# Side-chain replacements in an antibody Fv against a Bacillaceae NUDIX protein

Target, a NUDIX domain-containing protein from Bacillaceae: MYPRAKSLGLVIHKDLLLLEQYKGKHSNGEGNFYRPLGGTIEFGERSDWTVNREFKEELGTEVIIQRYLTCLENIFKINGDVGHEIFQIYLVDLKEEWMYDKPYLEVKEGTRFYKAHWVPIRKVLDGNEFIYPEGLTQIIKNYVLF

Starting Fv: VH: QVQLQESGPGLVKPSETLSLTCTVSGFSSIVSYDHWVRQAPGKGLEWLGVINPAGNTIYNTPFTSRLTISVDTSKNQFSLKLSSVTAADTAVYYCARLDLPNTFHWGQGTLVTVSS VL: EIVLTQSPDFQSVTPKEKVTITCRASQSVFQSLHWYQQKPDQSPKLLIKHASILESGIPSRFSGSGSGTDFTLTINSLEAEDAATYYCQQRYDPRLTFGQGTKLEIK

Predicted structure:
Amino acid sequence: MYPRAKSLGLVIHKDLLLLEQYKGKHSNGEGNFYRPLGGTIEFGERSDWTVNREFKEELGTEVIIQRYLTCLENIFKINGDVGHEIFQIYLVDLKEEWMYDKPYLEVKEGTRFYKAHWVPIRKVLDGNEFIYPEGLTQIIKNYVLF
Amino acid sequence: QVQLQESGPGLVKPSETLSLTCTVSGFSSIVSYDHWVRQAPGKGLEWLGVINPAGNTIYNTPFTSRLTISVDTSKNQFSLKLSSVTAADTAVYYCARLDLPNTFHWGQGTLVTVSS
Amino acid sequence: EIVLTQSPDFQSVTPKEKVTITCRASQSVFQSLHWYQQKPDQSPKLLIKHASILESGIPSRFSGSGSGTDFTLTINSLEAEDAATYYCQQRYDPRLTFGQGTKLEIK
Repeated sequence: MYPRAKSLGLVIHKDLLLLEQYKGKHSNGEGNFYRPLGGTIEFGERSDWTVNREFKEELGTEVIIQRYLTCLENIFKINGDVGHEIFQIYLVDLKEEWMYDKPYLEVKEGTRFYKAHWVPIRKVLDGNEFIYPEGLTQIIKNYVLF
Repeated sequence: QVQLQESGPGLVKPSETLSLTCTVSGFSSIVSYDHWVRQAPGKGLEWLGVINPAGNTIYNTPFTSRLTISVDTSKNQFSLKLSSVTAADTAVYYCARLDLPNTFHWGQGTLVTVSS
Repeated sequence: EIVLTQSPDFQSVTPKEKVTITCRASQSVFQSLHWYQQKPDQSPKLLIKHASILESGIPSRFSGSGSGTDFTLTINSLEAEDAATYYCQQRYDPRLTFGQGTKLEIK
């Protein structure tokens, strides 16, 4: 069993974050929770390439890398099972500018479809919406506030 | 359609304080960063500093002791003060606003001459 | 501080020629690199955003390429109106920086 290496793209538009919505059990309870788009870093793949590939696969758009934000390491327990993830976090823009005008975007993951929503930054910072991985809220605060 | 306009005296005496105001119209974002940039005659573009809506600032290192950038959100304005000016501070001064994710709006620029 | 170094500082060029201007960053800025044109007594005008995306209204003879530390602005068939000074700018760091400029003159 190995730590999972992932790369995520944080998209900010005005006062909104583009986040994929999930439902189920999570570290803070049960219900809706959110995560930036991205995915697993493949063997031999740089993490900045990973975030671009995942956005192409999932949304149909390339991204523009604006900034490497940080690496987050998350070790957590859900129902007695240990999760271990290492994330490279990038600030990115969507290359397909028309996507910013949609109320939500359809996310394709294999044969499944999910929705990415434009979530107010304030709701994330106030704790009214749960985002993962743990620590990401503070990274967003640091970037927005300097 | 964010628009920025610099205002202030075009002539400042040596040793005095250069003071400029940027008025912003067409407000586009609540997460924005306000910058000052200058260009001396015949020289390149020089970034001076930035202020965020919370009033946190970052100044270019040579200007740390002389530069103050401030914001007045009630007037939709931000300001530049540069103390103890010399002829070397003669330049066109630009205000600018960065709206996230990456839209950079320039003012028209205003020439400030430092001369006796 | 992220230093941007342009090359050349000055170039005298013949119309219709291909012109290449480079910008090297002291550390990776990914694609957060932008190109401006400035004519005498005018404000800087955005040409290329995000290293390679042509700004609306800019002639297609302008193009940009690169990522990371090495970037290129290309003018494929120089027009007389392209005589100007060209600057690169990085926005990766809140401490914005500009290249020193490249002046193009028509021969």

The site combines strand residues (I12, I64 to Y68, Y90 to D93), the K14/D15 loop and helical residues such as D48, I121 and Y143 to L145, followed by the terminal F146. Target residues have no prefix, while H: and L: mark the binder's heavy and light chains, numbered sequentially rather than by an antibody convention.

All structures are computed, and every statement about binding rests on a prediction, not a measurement. Each mutant is compared with its parent, the best design up to that point.

## 1. L:F30R

In CDR-L1, L:F30 lies against I65, Y68 and Y90. Arginine here gives a predicted loss, with no reliable placement of the Fv. A charged side chain probably suits this largely nonpolar patch less well than a phenyl ring.

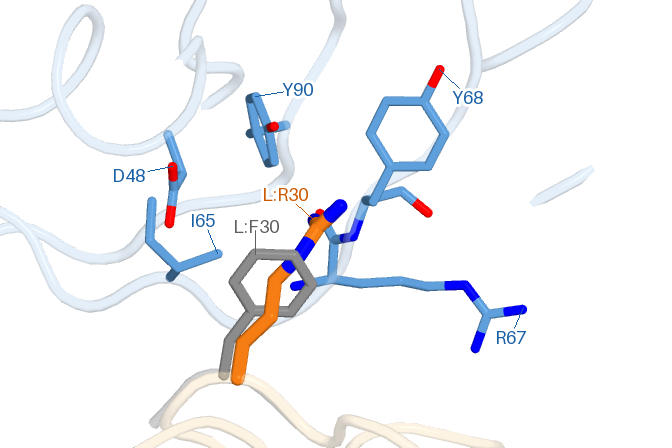
L:F30R overlaid on the parent's pose near D48, I65, Y68 and Y90, with the old side chain gray, the new one orange and target residues blue. Throughout, dashed lines are the polar contacts of just the one model drawn; the text follows the consensus of the predictions, so the two can differ.

## 2. L:Q31L

The neighbouring L:Q31 touches I64 and hydrogen-bonds to the I65 backbone through both its main chain and its side chain. The leucine mutant is predicted to bind far worse. Its pose is uncertain, but losing the amide that pairs with the strand is a plausible cause.

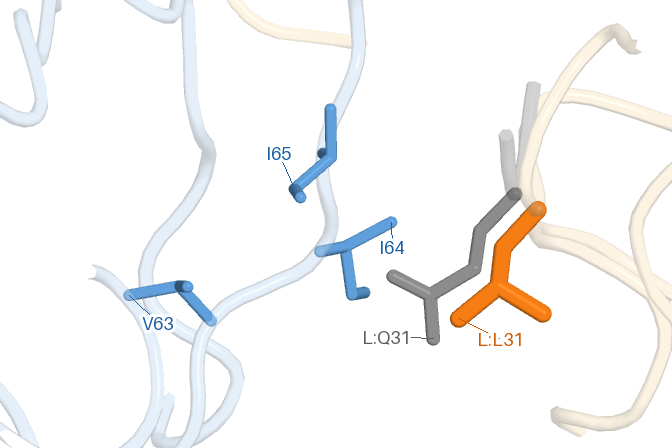
L:Q31L beside V63, I64 and I65.

## 3. L:S32R

L:S32 forms a hydrogen bond with Q66. By the model, arginine makes the Fv much less likely to bind. No dependable complex emerges, perhaps because so long a side chain cannot fit where serine meets the target.

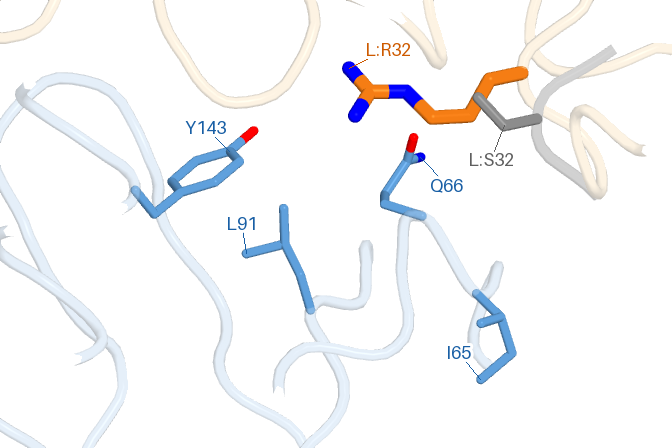
L:S32R with I65, Q66, L91 and Y143.

## 4. L:F30V

Valine replaces the ring that contacts I65, Y68 and Y90. The predicted loss is large, and the binding geometry is unresolved. Together with the arginine mutant, this suggests that the patch needs the reach and flat face of a ring, beyond simple hydrophobicity.

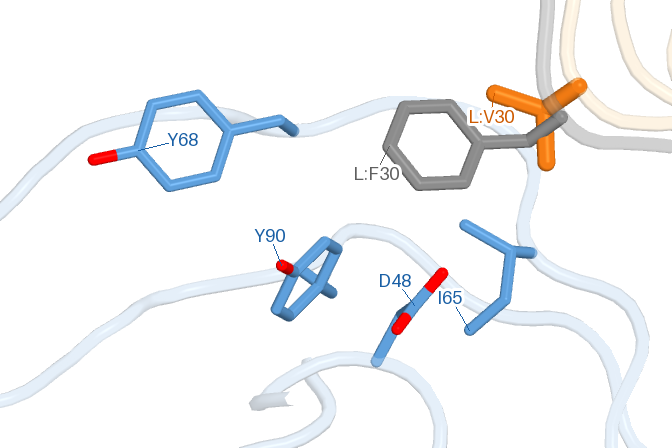
L:F30V among D48, I65, Y68 and Y90.

## 5. L:P94E

L:P94, in CDR-L3, rests on F146. With glutamate the Fv is predicted to bind worse and cannot be positioned with confidence. Placing a charge against the F146 ring may be costly, even with R67 nearby.

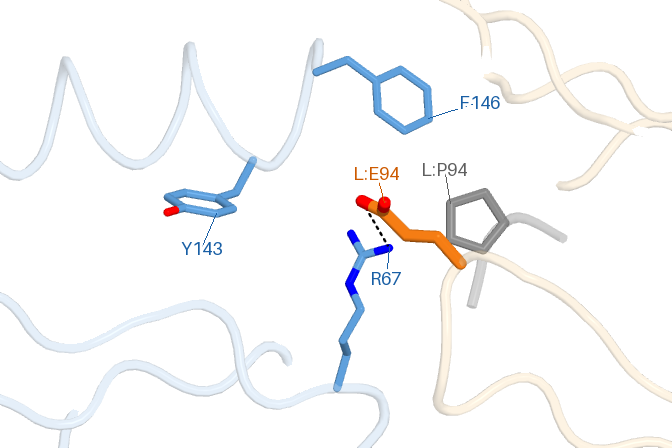
L:P94E near R67, Y143 and F146.

## 6. H:N102T

From CDR-H3, H:N102 hydrogen-bonds to Q66. The threonine mutant is less likely to bind, according to the model. Without a trustworthy pose the reason is tentative, but branching next to the backbone may sit poorly in this loop.

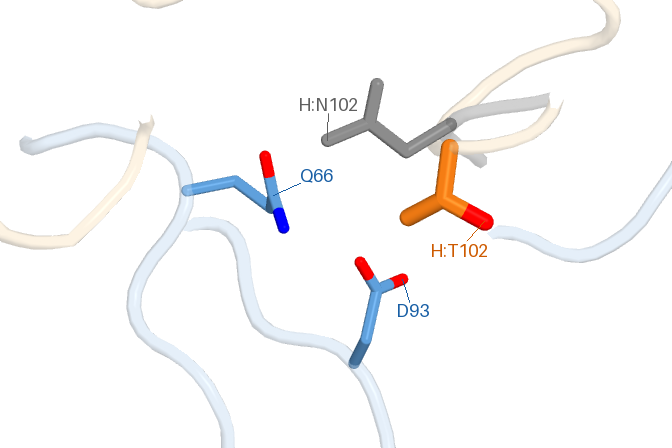
H:N102T with Q66 and D93.

## 7. H:Y33N/H:P101A

H:Y33, in CDR-H1, contacts F146 and hydrogen-bonds to the V144 backbone, while H:P101, in CDR-H3, lies against I12 and D93. Replacing both brings a large predicted loss and leaves the pose in doubt. Each replacement probably removes packing surface, but their effects cannot be separated.

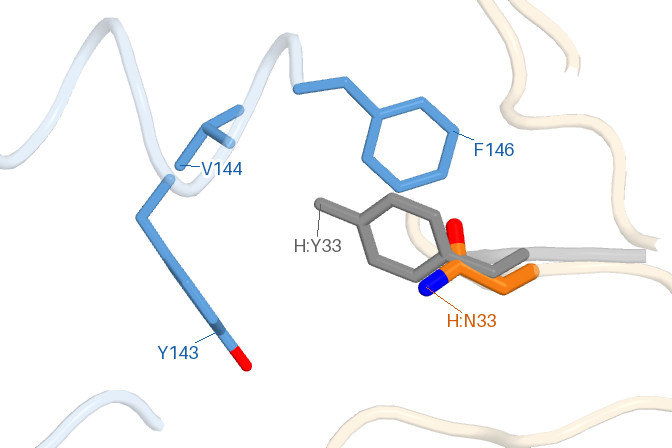
H:Y33N overlaid on the parent's pose, beside Y143, V144 and F146.

## 8. L:Y92W

In CDR-L3, L:Y92 leans on R67 and also bonds to it through the binder's backbone. Tryptophan is predicted to bind worse. Its contacts cannot be assigned reliably, though the wider ring system may fit awkwardly along the strand.

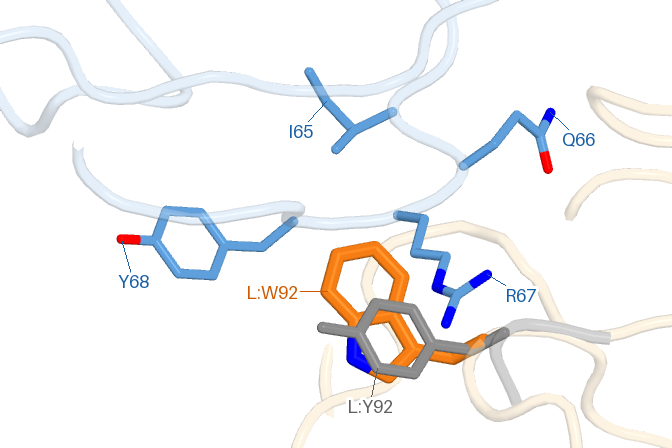
L:Y92W alongside I65, Q66, R67 and Y68.

## 9. H:V50W

H:V50, in CDR-H2, is among the residues surrounding F146. The model rates the tryptophan mutant far less likely to bind and offers no firm pose. The indole may fill space that F146 needs. The starting design is still the parent.

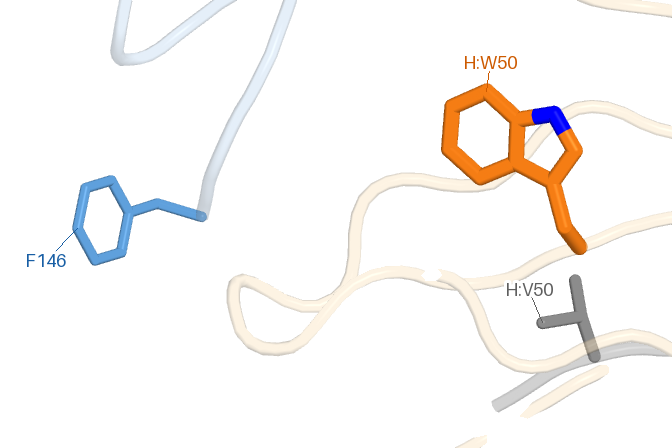
H:V50W next to F146.

## 10. L:P94Y

Tyrosine takes the place of the proline that touches F146. The result is a predicted gain, and this mutant becomes the parent. L:Y94 keeps the F146 contact, adds packing against Y143 and hydrogen-bonds to the Y143 backbone. An uncharged ring with a polar tip seems well matched to a helix end offering both aromatic side chains and exposed backbone.

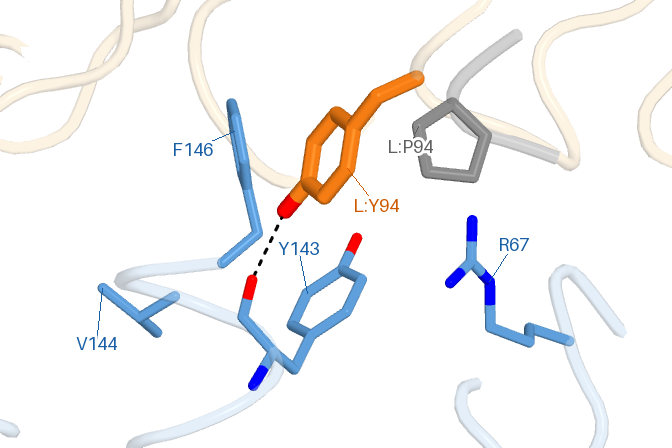
L:P94Y with R67, Y143, V144 and F146.

## 11. H:N102S

Serine replaces the asparagine that hydrogen-bonds to Q66. This mutant is predicted to bind better and is carried forward. H:S102 rests against Q66 and bonds to D93 instead, where a small, unbranched hydroxyl donor may fit more easily than threonine.

Contacts also shift elsewhere. H:S29 and the H:I30 backbone form hydrogen bonds with D15, and H:I30 reaches I121. Meanwhile, H:I30 and H:V31 stop packing against D15, and H:L100 loses a backbone bond with K14. Part of the gain may come from this rearrangement.

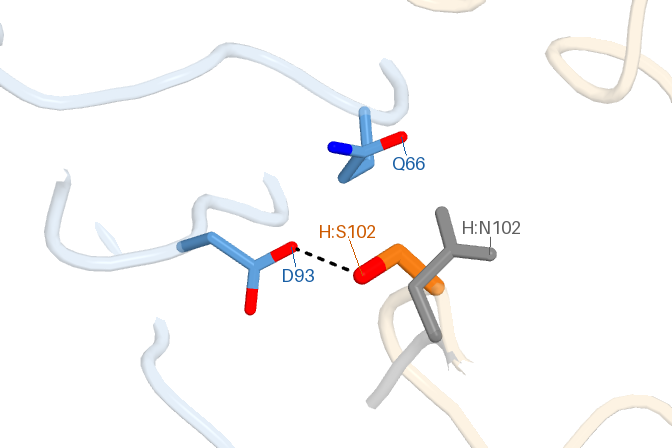
H:N102S beside Q66 and D93.

## 12. H:Y33L

H:Y33 touches F146 and bonds to the V144 backbone. Leucine makes binding more likely, by the model, and joins the parent. H:L33 gives up the hydrogen bond but retains F146, and the bond from L:Y94 to the Y143 backbone, absent from the parent's model, reappears. Nonpolar contact with F146 appears to matter more here than the tyrosine hydroxyl.

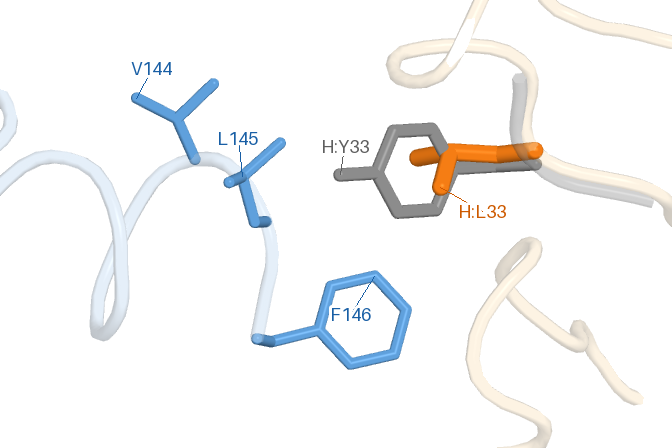
H:Y33L near V144, L145 and F146.

## 13. L:Y94R

In the current parent, L:Y94 contacts R67 and F146 and bonds to the backbones of Y143 and V144. Arginine produces a predicted loss, so tyrosine stays. L:R94 still touches F146 and finds the N142 backbone, but its positive charge lies close to R67. Around F146, H:V50 gains a contact and H:N56 loses a hydrogen bond. Charge repulsion and the missing ring are likely causes.

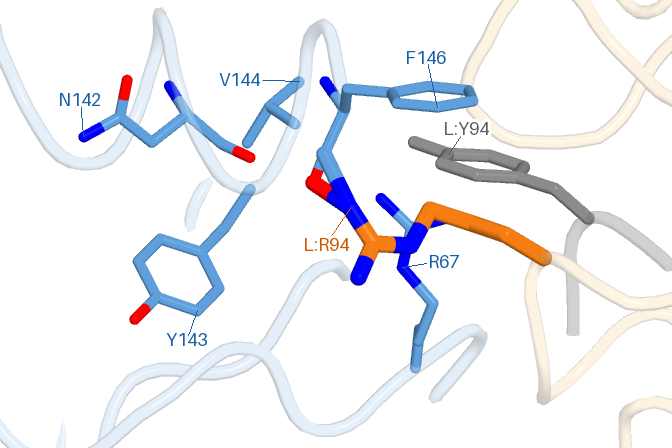
L:Y94R with R67, N142, Y143, V144 and F146.

## 14. L:H50L

L:H50, in CDR-L2, sits against I64 and hydrogen-bonds to Q66. The leucine mutant is predicted to bind worse and is set aside. It keeps I64 but cannot bond to Q66. New packing elsewhere (H:F27 with D15, H:V31 with L145, L:Q31 with I64) apparently does not make up for the loss of the polar ring.

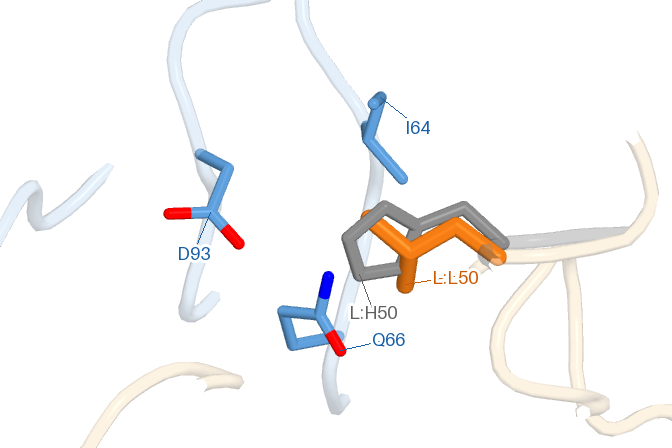
L:H50L near I64, Q66 and D93.

## 15. H:S102R

H:S102 touches Q66 and hydrogen-bonds to D93. With arginine, predicted binding is essentially unchanged, and the parent keeps serine. H:R102 forms a salt bridge with D93 and reaches the target's Y100, while H:L100 loses its packing against V144 and L:Y94 its bond to the V144 backbone. These changes may cancel. The position evidently has room for a long side chain that is slender at its base.

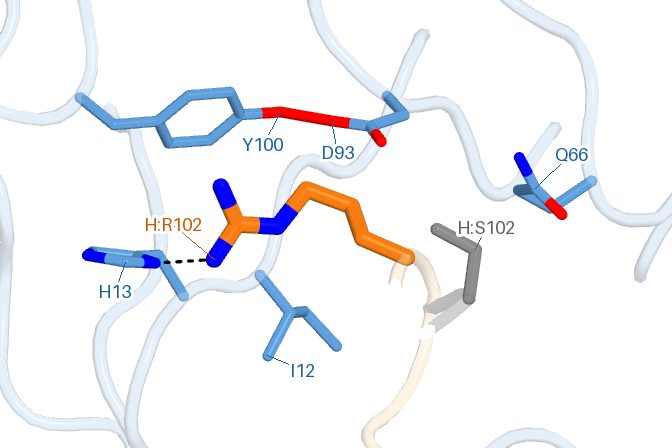
H:S102R among I12, H13, Q66, D93 and Y100.

## 16. H:N52S/L:S32N

H:N52, in CDR-H2, bonds to the L145 backbone and touches F146, while L:S32 bonds to Q66. The double replacement yields a predicted gain and is retained. H:S52 stays against F146 and now bonds to its backbone, and L:N32 bonds to both the backbone and the side chain of Q66.

Elsewhere, H:F27 and H:I30 gain packing against D15, and H:P53 against L145. H:V31 loses I12, H:I58 loses F146 and L:F30 loses Y90. Better-placed hydrogen bonds may explain the gain, but neither replacement is tested alone.

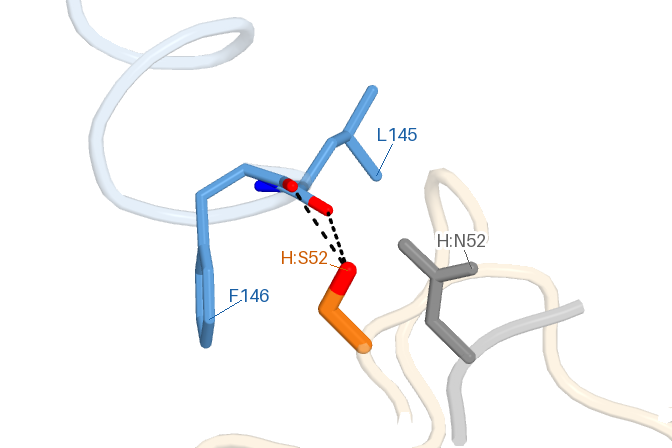
H:N52S beside L145 and F146.

## Final design and target preferences

The best design carries H:Y33L/H:N52S/H:N102S/L:S32N/L:P94Y and is predicted to bind far better than the start, with a confidently modelled interface.

Final Fv: VH: QVQLQESGPGLVKPSETLSLTCTVSGFSSIVSLDHWVRQAPGKGLEWLGVISPAGNTIYNTPFTSRLTISVDTSKNQFSLKLSSVTAADTAVYYCARLDLPSTFHWGQGTLVTVSS VL: EIVLTQSPDFQSVTPKEKVTITCRASQSVFQNLHWYQQKPDQSPKLLIKHASILESGIPSRFSGSGSGTDFTLTINSLEAEDAATYYCQQRYDYRLTFGQGTKLEIK

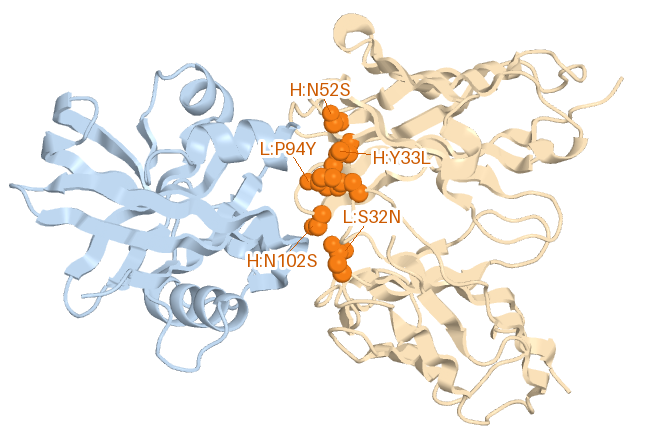
The final complex, with the target pale blue, the binder pale orange and side chains that differ from the start as orange spheres.

The predictions favor enclosing F146 without crowding it. That means a nonpolar side chain at H:33 and an uncharged aromatic at L:94, whose hydroxyl can reach the Y143 backbone. H:S52, H:N56 and the H:A54 main chain add hydrogen bonds to the target's terminal backbone.

Along the strands, they favor phenylalanine at L:30, now against D48 and I65, and tyrosine at L:92 beside R67. Compact polar residues suit Q66 and D93, as with L:N32 and H:S102, while H:P101 supplies adjacent packing and CDR-H1 engages D15. L:Q31 and L:H50 are both preferred to leucine, although their earlier hydrogen bonds are absent from the final model.

The predictions argue against arginine at L:30 or L:32, either charge at L:94, valine at L:30, threonine at H:102, and tryptophan at H:50 or L:92.